The binder covers a mostly helical surface of a gas vesicle protein, where exposed leucines lie among glutamates and arginines. It is an antibody Fv, and residues are numbered sequentially along each chain shown. All structures and binding outcomes here are computed, and none has been measured.

Target sequence: MGLVTEIVALPVAPFRGIAWVLDKVVRAAEQEYYDPGPVQEALADLERKRQEGHVDEEEFEQREQALLQRLEEIRIYRLSQAGPDGT

Starting design: VH: QVQLQESGPGLVAPSQSLSITCTVSGFSLTDNNMNWVRQPPGKGLEWLGMILTGGHKIYNSALKSRLSISKDNSKSQVFLKMNSLHTDDTARYYCARDDPRSFDYWGQGTTVTVSS VL: DIVLTQSPASLSASVGETVTITCRASGNLYYFVAWYQQKQGKSPQLLVYYTNKLQDGVPSRFSGSGSGTQYSLKINSLQPDDFGSYYCQHSDGQLTFGGGTKLEIK

Predicted complex (target, then binder):
Amino acid sequence: MGLVTEIVALPVAPFRGIAWVLDKVVRAAEQEYYDPGPVQEALADLERKRQEGHVDEEEFEQREQALLQRLEEIRIYRLSQAGPDGT
Amino acid sequence: QVQLQESGPGLVAPSQSLSITCTVSGFSLTDNNMNWVRQPPGKGLEWLGMILTGGHKIYNSALKSRLSISKDNSKSQVFLKMNSLHTDDTARYYCARDDPRSFDYWGQGTTVTVSS
Amino acid sequence: DIVLTQSPASLSASVGETVTITCRASGNLYYFVAWYQQKQGKSPQLLVYYTNKLQDGVPSRFSGSGSGTQYSLKINSLQPDDFGSYYCQHSDGQLTFGGGTKLEIK
């Protein structure tokens, strides 16, 4: 319960509409997953917490490293998409 | 301490192949992506390609047909091969570690001259 | 392919001056921009990554900024050790270096 609610409830429909909806959901998820914006916001928030004294330097460095590793994953994904056939 | 060292042939004839080895220490090739960059005499930097921790390769599209990058994690070595050499391939060749912080460590580079 | 244009190609400045080097792109770089310093006869050294993050050991008189298609490296209060060549690099969708800026003492 609490799942993505109603995808398709068409009792007589061929599954072509379901596949199209699932394809759109997958594409939207990939765009969101590899969007650098949320990670950029998290880095900005972490910097504010550091300046406000809410995280010490050791915690800041560990959390920053994790966010930068996430940015690296996004960068590599986008490099691979623009490669030989991922334009 | 992180170290990278390139070893190459020095002088190579046109139309032949170039092979360069980058030997690393102070880190594991299973933890960092590795890059190749070259610099012709008196000119700027040109990225050649990279090999990811898992072995996937991404190449500069202009040079892709002539390049091959591979590695041996157990020997801590990364390999660059370039075919069909031309005098324009004369350059200093660098390997560089790719951390979440872009190219944070570079080797000293090795000069390759392509000449008859 | 994204074209990366670095300006100026060369720059003369005096110790104590502030200089700015600019990297312009034909498309959005999404902050995946780094800056490198290369002194004559040496390997490049990372100064700035992800637009505005200083690499460990880099003096705070270096700063990076930018968004979209234009990014800059600013060097406040130039020191004698700052003269050399500077390269921007972008790495979104492809990996390309700028053409370089040679910073010379006036």
């Amino acid at each position: 319960m609490g799942l993505v609610t109603e995808i398709v409830a068409l009792p007589v429909a061929p599954f072509r509409g379901i596949a199209w909806v699932l394809d759109k959901v997958v594409r939207a998820a990939e765009q969101e997953y590899y969007d650098p914006g949320p990670v950029q916001e998290a880095l900005a928030d972490l910097e504010r917490k550091r300046q406000e004294g809410h995280v010490d330097e050791e915690e800041f460095e560990q959390r920053e490293q994790a966010l930068l590793q996430r940015l690296e994953e996004i960068r590599i994904y986008r490099l691979s998409q623009a490669g030989p056939d991922g334009t | 301490q992180v170290q990278l060292q390139e070893s190459g042939p020095g002088l190579v004839a046109p139309s032949q192949s170039l092979s360069i080895t980058c030997t690393v220490s102070g880190f594991s090739l299973t933890d960092n992506n590795m890059n190749w960059v070259r610099q012709p005499p008196g000119k700027g930097l040109e990225w050649l390609g990279m090999i990811l921790t898992g072995g996937h390769k991404i190449y500069n599209s202009a040079l892709k047909s002539r390049l091959s990058i591979s590695k041996d994690n157990s020997k801590s070595q990364v390999f660059l091969k370039m075919n069909s050499l031309h005098t324009d391939d004369t350059a200093r060749y660098y390997c560089a570690r790719d951390d979440p912080r872009s190219f944070d460590y570079w080797g000293q580079g090795t000069t390759v001259t392509v000449s008859s | 392919d994204i074209v990366l244009t670095q300006s100026p190609a060369s720059l003369s400045a005096s110790v104590g001056e502030t200089v700015t080097i600019t990297c312009r792109a034909s498309g959005n770089l999404y902050y995946f921009v780094a800056w490198y310093q290369q002194k004559q006869g040496k390997s490049p050294q990372l100064l700035v990554y992800y637009t505005n993050k200083l690499q460990d050991g880099v003096p705070s008189r270096f700063s990076g900024s930018g968004s979209g298609t234009q990014y800059s490296l600013k060097i406040n209060s130039l020191q004698p050790d700052d003269f050399g060549s500077y390269y921007c690099q972008h790495s979104d969708g492809q990996l390309t270096f700028g053409g370089g800026t040679k910073l010379e003492i006036k």

At the start, heavy-chain Met50 and Leu52 rest on target Ile76, and heavy-chain Ile58 on target Leu79. Light-chain Tyr30, Tyr31, Phe32 and Tyr50 spread their rings over a target patch that includes Pro36, Gln40 and Leu71. Salt bridges join heavy-chain Asp98 to target Arg75, light-chain Lys53 to target Glu64, and light-chain Asp92 to target Arg78. Each candidate is made from the best design so far, called the parent sequence, and compared with it.

The first candidate changes heavy-chain aspartate 98 to tryptophan and light-chain tyrosine 30 to glutamine. Predicted affinity is far lower, and the parent sequence stays. Asp98 pairs with target Arg75, despite lying near the like-charged Glu72, while Tyr30 covers target Pro36 and Arg78. The candidate has no reliable pose, so the loss of that salt bridge and ring is only a likely explanation.

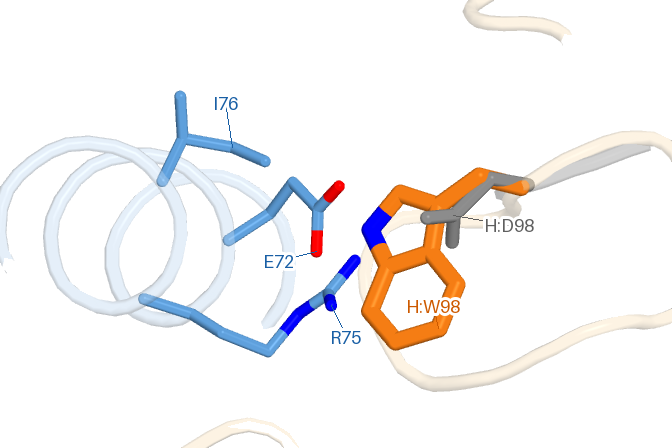
Heavy-chain aspartate 98 to tryptophan, overlaid on the parent pose, with the old side chain gray, the new one orange, and target Glu72, Arg75 and Ile76 blue. In every panel, a dashed line is a polar contact in that particular model; some don't hold up in repeat predictions, and the text doesn't count them.

Heavy-chain aspartate 99 to serine comes with light-chain serine 91 to tyrosine and glycine 93 to alanine. This candidate scores above the parent sequence and replaces it. Asp99 only grazes target Glu72, whereas Ser99 hydrogen-bonds through its backbone to target Arg75. Tyr91 keeps the contact with that arginine, and Ala93 adds a methyl group against target Arg78. Removing an acid near a glutamate and filling space beside the arginines may both help.

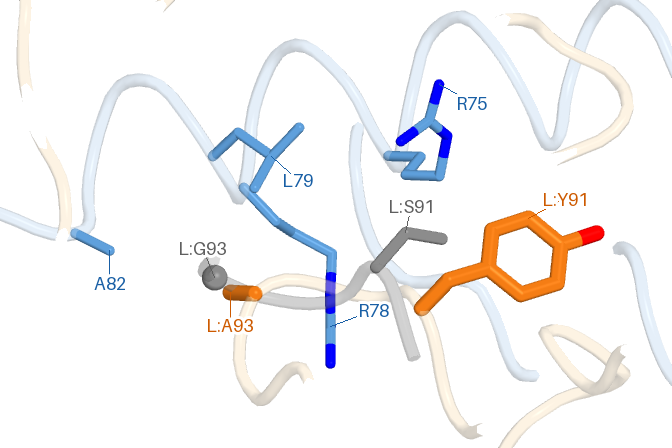
Light-chain glycine 93 to alanine and serine 91 to tyrosine, beside target Arg75, Arg78, Leu79 and Ala82.

With heavy-chain leucine 52 to glycine and light-chain tyrosine 50 to methionine, predicted affinity is lower, and neither is kept. Leu52 now sits on target Leu79, which glycine cannot reach. Met50 still meets target Leu68 and Leu71 but lacks the tyrosine's hydrogen bonds to Glu72. New contacts elsewhere, including heavy-chain Pro100 on target Ile76, apparently do not compensate.

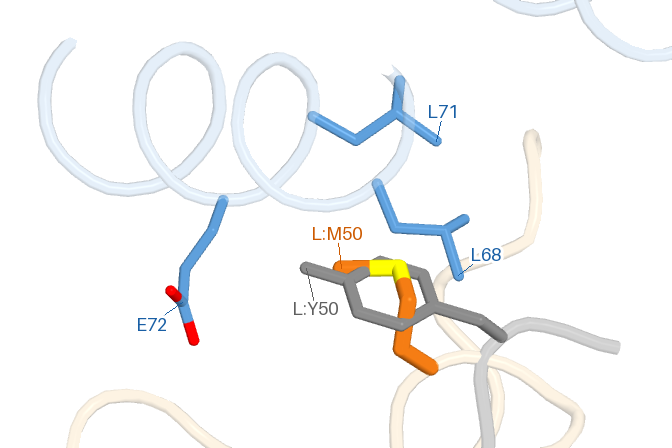
Light-chain tyrosine 50 to methionine, with target Leu68, Leu71 and Glu72.

A candidate pairing heavy-chain isoleucine 58 to leucine with light-chain tyrosine 50 to phenylalanine scores below the parent sequence and is set aside. Leu58 stays on target Leu79. Phe50 lies against target Leu43 and Leu71, with no hydroxyl to offer Glu72, and heavy-chain Ser99 loses its bond to target Arg75. Together with the methionine result, this suggests that the tyrosine hydroxyl matters.

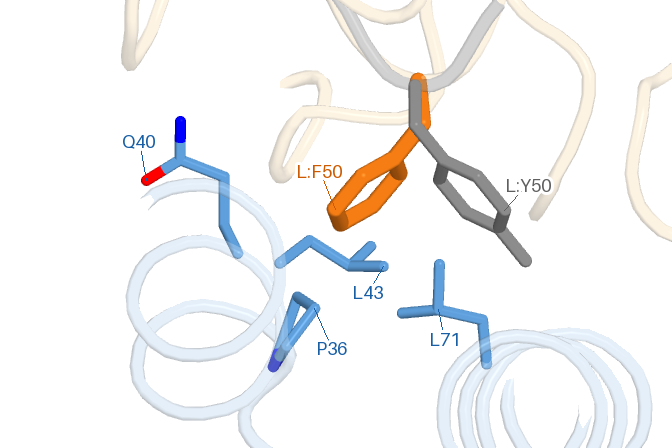
Light-chain tyrosine 50 to phenylalanine, with the parent overlaid on the new pose, near target Leu43 and Leu71.

In the heavy chain, histidine 56 to tyrosine, isoleucine 58 to leucine and proline 100 to serine are tried together. Predicted affinity is lower, so the parent sequence stands. Tyr56 trades a hydrogen bond to the target backbone at Ala82 for one at Ser80, and leans on target Gly83 and Pro84. Leu58 and Ser100 retain their partners, target Leu79 and Glu72. These contacts do not explain the decline.

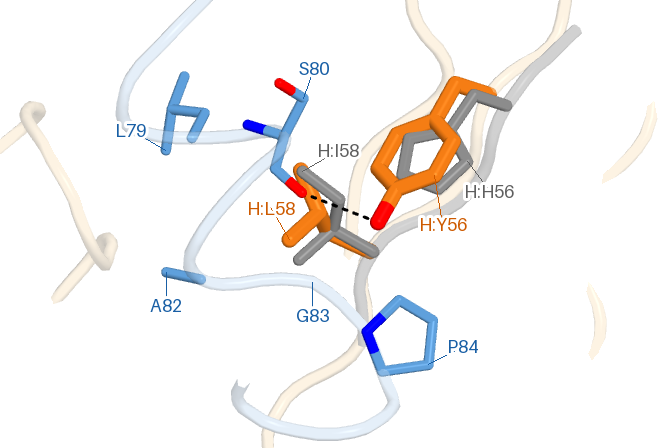
Heavy-chain histidine 56 to tyrosine and isoleucine 58 to leucine, with the parent overlaid on the new pose, near target Leu79, Ser80, Ala82 and Pro84.

Light-chain tyrosine 30 to phenylalanine and lysine 53 to histidine score below the parent sequence and are dropped. Phe30 still covers target Pro36 and Gly37. His53 remains against target Glu64 and Leu68, but a hydrogen bond replaces the salt bridge to Glu64. Histidine is mostly uncharged at neutral pH, so weaker charge pairing is a plausible cause.

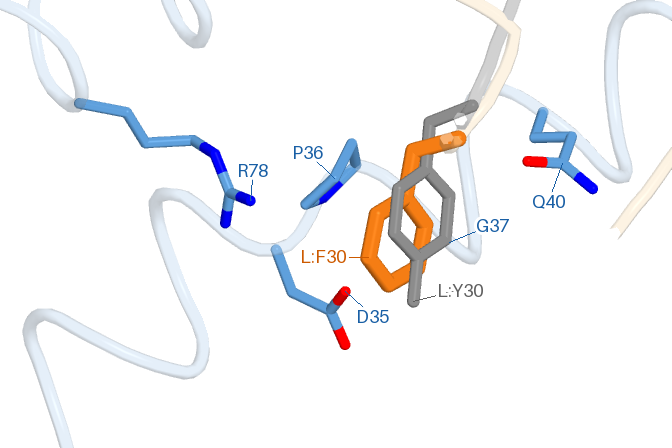
Light-chain tyrosine 30 to phenylalanine, beside target Pro36, Gly37 and Gln40.

Changing heavy-chain methionine 50 to aspartate and light-chain phenylalanine 32 to leucine gives far lower predicted affinity, and both are discarded. No dependable pose emerges. In the parent sequence, Met50 touches target Leu79 and Phe32 spans target Leu71 and Arg75. A carboxylate beside a leucine is probably costly, and losing the flat ring may add to the damage.

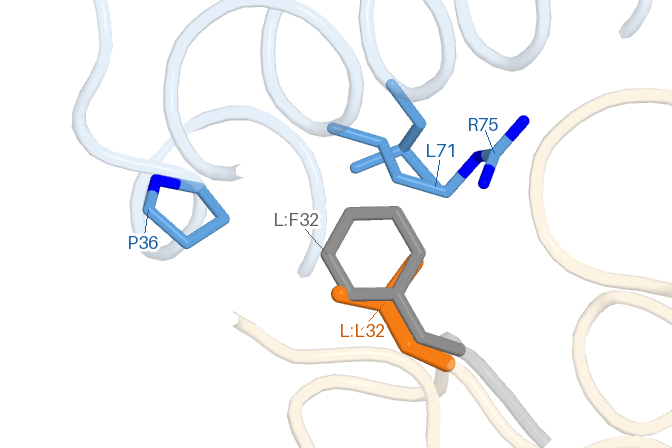
Light-chain phenylalanine 32 to leucine, overlaid on the parent pose, with target Pro36, Leu71 and Arg75.

Heavy-chain proline 100 to serine is next combined with light-chain phenylalanine 32 to tyrosine. Predicted affinity is higher, and both mutations enter the parent sequence. Tyr32 preserves the ring's contacts with target Leu71 and Arg75 and adds a hydrogen bond to the Leu71 backbone. Ser100 rests on target Glu72, as proline does. The new bond is the likeliest benefit, though it is not tested alone. Meanwhile, heavy-chain Ser99 loses its bond to target Arg75, and light-chain Asp92 its packing against target Arg78.

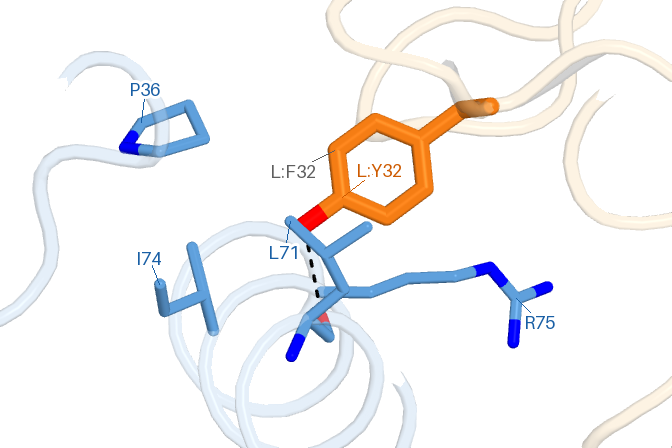
Light-chain phenylalanine 32 to tyrosine, among target Pro36, Leu71, Ile74 and Arg75.

A candidate with light-chain asparagine 28 to arginine, tyrosine 50 to proline and tyrosine 91 to phenylalanine scores far below the parent sequence and is rejected. It cannot be placed with confidence. Asn28 only brushes target Gln40, and Tyr91 contacts target Arg75, but Tyr50 engages target Leu68, Leu71 and Glu72. Proline has neither its reach nor its hydroxyl, making that mutation the main suspect.

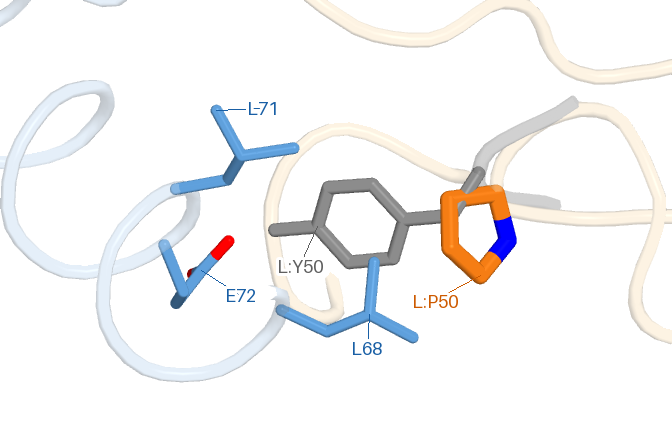
Light-chain tyrosine 50 to proline, overlaid on the parent pose, with target Leu68, Leu71 and Glu72.

For heavy-chain isoleucine 58 to threonine plus light-chain leucine 95 to valine, predicted affinity is far lower, and the parent sequence is retained. The pose is uncertain. Threonine would offer target Leu79 a smaller, more polar partner. Leu95 has no lasting target contact, so any effect there may be indirect. The contacts hardly account for so large a fall.

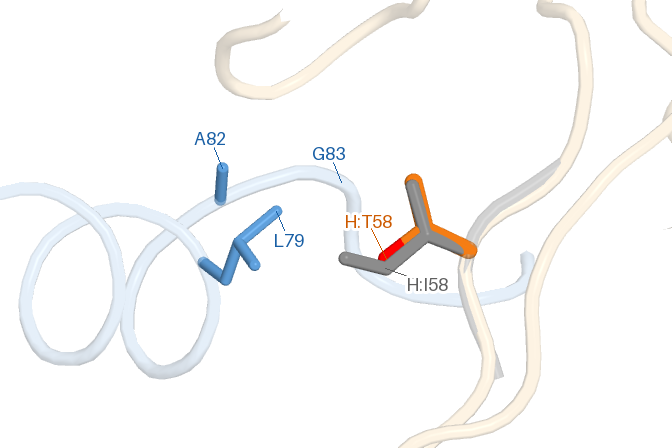
Heavy-chain isoleucine 58 to threonine, overlaid on the parent pose, near target Leu79, Ala82 and Gly83.

Heavy-chain methionine 50 to valine accompanies light-chain tyrosine 31 to threonine and tyrosine 32 to tryptophan. The candidate scores far below the parent sequence and goes no further. Val50 loses target Leu79, and Thr31 keeps target Gln40 but loses Leu43. Trp32 spreads onto target Pro36, Ile74 and Arg78, yet gives up the bond to the Leu71 backbone, and the pose shifts. The bigger ring's wider contact does not appear to offset these losses.

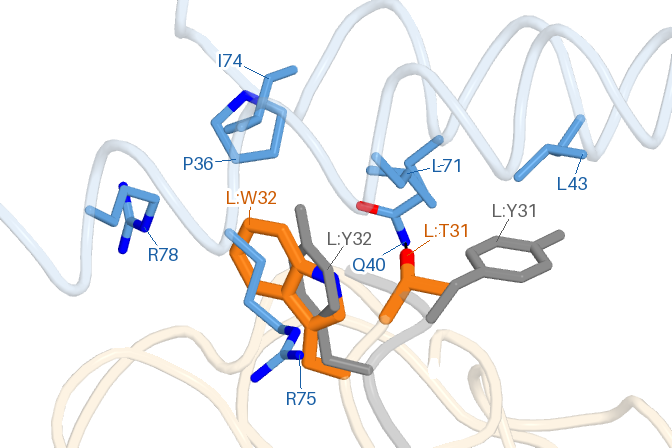
Light-chain tyrosine 32 to tryptophan and tyrosine 31 to threonine, with target Gln40, Leu43, Leu71 and Arg75.

Heavy-chain isoleucine 58 to leucine and serine 100 to glycine leave predicted affinity about the same, and the parent sequence remains. Leu58 extends from target Leu79 to Ala82 and Pro84, and heavy-chain His56 gains contacts with target Leu79 and Ser80. Gly100, however, only skims target Glu72. The gains and the loss may cancel.

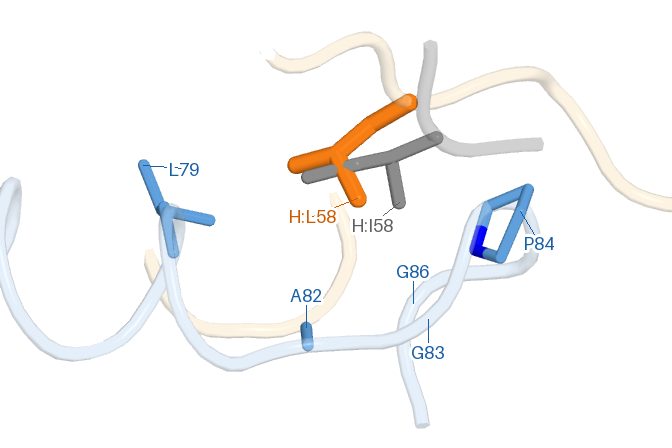
Heavy-chain isoleucine 58 to leucine, beside target Leu79, Ala82 and Pro84.

With heavy-chain aspartate 98 to lysine and light-chain asparagine 52 to threonine, the candidate scores far below the parent sequence and is dropped. It finds no convincing pose. Asn52 scarcely meets target Glu64, whereas Asp98 forms the salt bridge to target Arg75. Lysine would turn that attraction into repulsion. Like the tryptophan result, this points to a need for an acid here.

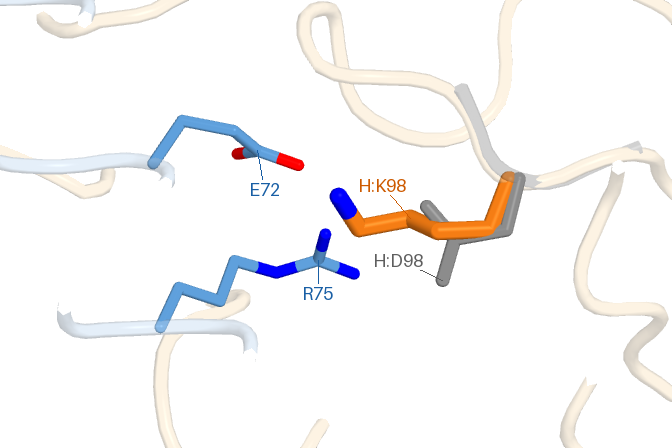
Heavy-chain aspartate 98 to lysine, overlaid on the parent pose, with target Glu72 and Arg75.

Another candidate carries heavy-chain tyrosine 59 to lysine with light-chain tyrosine 32 to serine and asparagine 52 to histidine. Its predicted affinity is far lower, and nothing is carried forward. Lys59 remains marginal at target Asp85, and neither Ser32 nor His52 holds a steady contact. The binder shifts, and heavy-chain Met50 leaves target Leu79. Removing the ring from target Leu71 and Arg75 probably matters most.

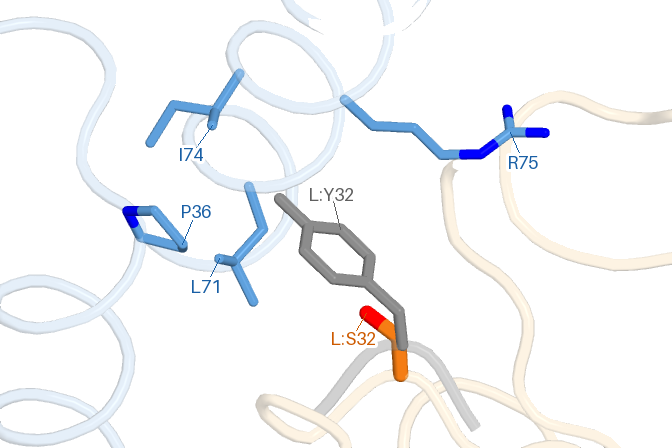
Light-chain tyrosine 32 to serine, among target Pro36, Leu71, Ile74 and Arg75.

Heavy-chain histidine 56 to lysine and light-chain asparagine 52 to arginine together score above the parent sequence and are adopted. His56 has no stable contact in this parent, while Lys56 hydrogen-bonds to the target backbone at Leu79, Ser80 and Ala82. A helix ends there, and its exposed carbonyls should suit a positive charge. Arg52 lies on target Phe60 and forms a salt bridge with Glu64, despite the target's nearby Arg50. Light-chain Lys53 gains a salt bridge to target Glu61 and light-chain Asn28 a hydrogen bond to target Gln40, though heavy-chain Ile58 leaves target Leu79. Either mutation, or both, could supply the gain.

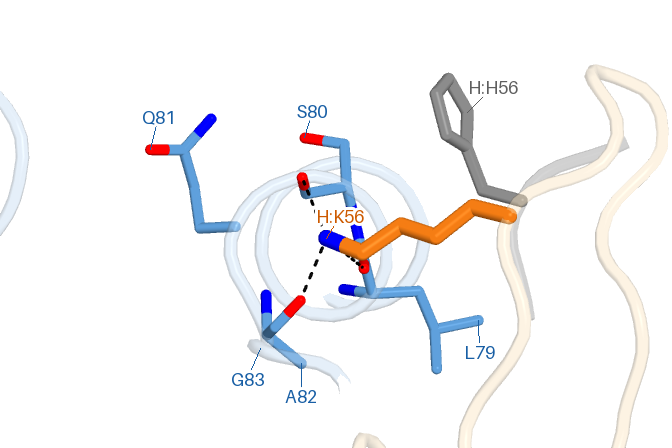
Heavy-chain histidine 56 to lysine, beside target Leu79, Ser80, Gln81 and Ala82.

After light-chain tyrosine 30 to phenylalanine and tyrosine 32 to proline, predicted affinity is far lower, so the parent sequence is unchanged. Phe30 keeps target Pro36 but loses Gly37. Pro32 touches target Leu71 without bonding to its backbone or covering Arg75, and neighbouring light-chain Tyr31 slips off target Gln40 and Leu43. Proline may distort the loop as well as removing the aromatic ring.

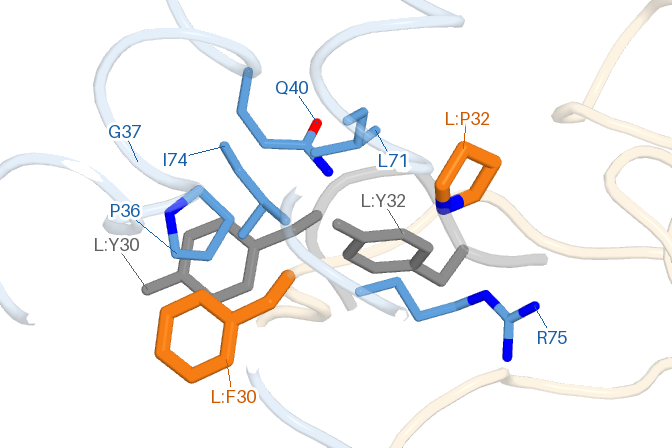
Light-chain tyrosine 30 to phenylalanine and tyrosine 32 to proline, with target Pro36, Gln40, Leu71 and Arg75.

Light-chain tyrosine 50 to isoleucine, tyrosine 91 to aspartate and alanine 93 to tyrosine yield a candidate that scores far below the parent sequence and is not kept. Without a trustworthy pose, the reasons are tentative. Ile50 cannot reproduce the hydrogen bonds to target Glu72, Asp91 removes a ring from target Arg75, and Tyr93 may crowd target Arg78.

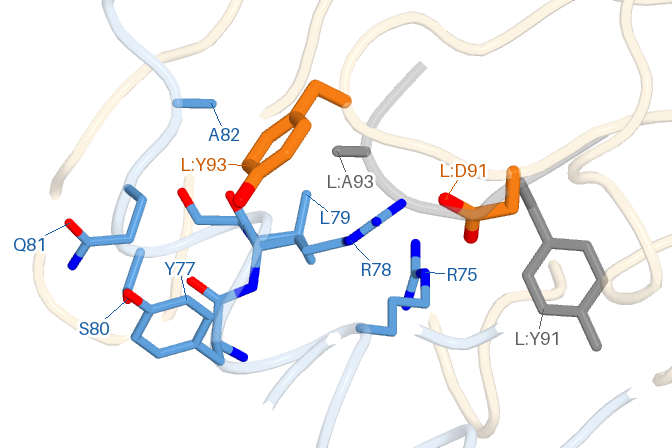
Light-chain alanine 93 to tyrosine and tyrosine 91 to aspartate, overlaid on the parent pose, near target Arg75, Arg78 and Leu79.

The best design overall carries heavy-chain Lys56, Ser99 and Ser100 with light-chain Tyr32, Arg52, Tyr91 and Ala93. Its predicted affinity is far higher than that of the starting design, and its interface is modelled with confidence.

Final design: VH: QVQLQESGPGLVAPSQSLSITCTVSGFSLTDNNMNWVRQPPGKGLEWLGMILTGGKKIYNSALKSRLSISKDNSKSQVFLKMNSLHTDDTARYYCARDSSRSFDYWGQGTTVTVSS VL: DIVLTQSPASLSASVGETVTITCRASGNLYYYVAWYQQKQGKSPQLLVYYTRKLQDGVPSRFSGSGSGTQYSLKINSLQPDDFGSYYCQHYDAQLTFGGGTKLEIK

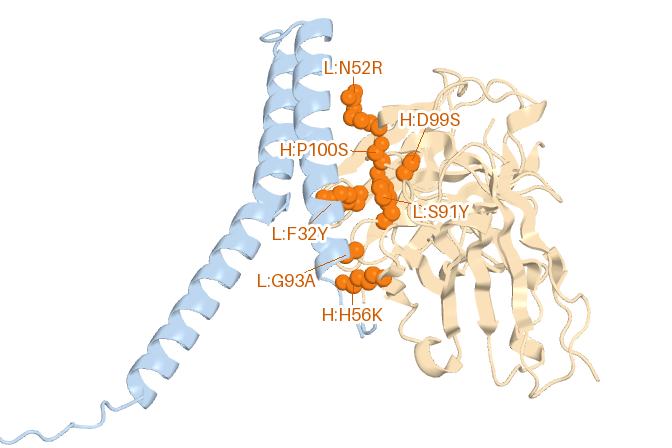
The whole final complex, with the target pale blue, the binder pale orange, and side chains that differ from the start as orange spheres.

Against this target, the predictions favor tyrosines at light-chain positions 32 and 50, where rings cover target Leu71 and its neighbours while hydrogen-bonding to the Leu71 backbone and to Glu72. They favor acids facing the target's arginines, with heavy-chain Asp98 at Arg75 and light-chain Asp92 at Arg78, supported by packing from light-chain Tyr91 and the small Ala93. Positive side chains suit light-chain positions 52 and 53, opposite target Glu61 and Glu64, and heavy-chain position 56, at the helix end. Hydrophobic heavy-chain Met50 and Leu52 cover target Leu79, and light-chain Tyr30 and Tyr31 cover the target's Pro36 to Leu43 stretch.

Because every candidate combines mutations, these preferences remain inferences. The predictions disfavor removing the acid that faces target Arg75, replacing light-chain Tyr32 or Tyr50, and putting smaller or more polar side chains in place of the hydrophobic ones around target Leu79.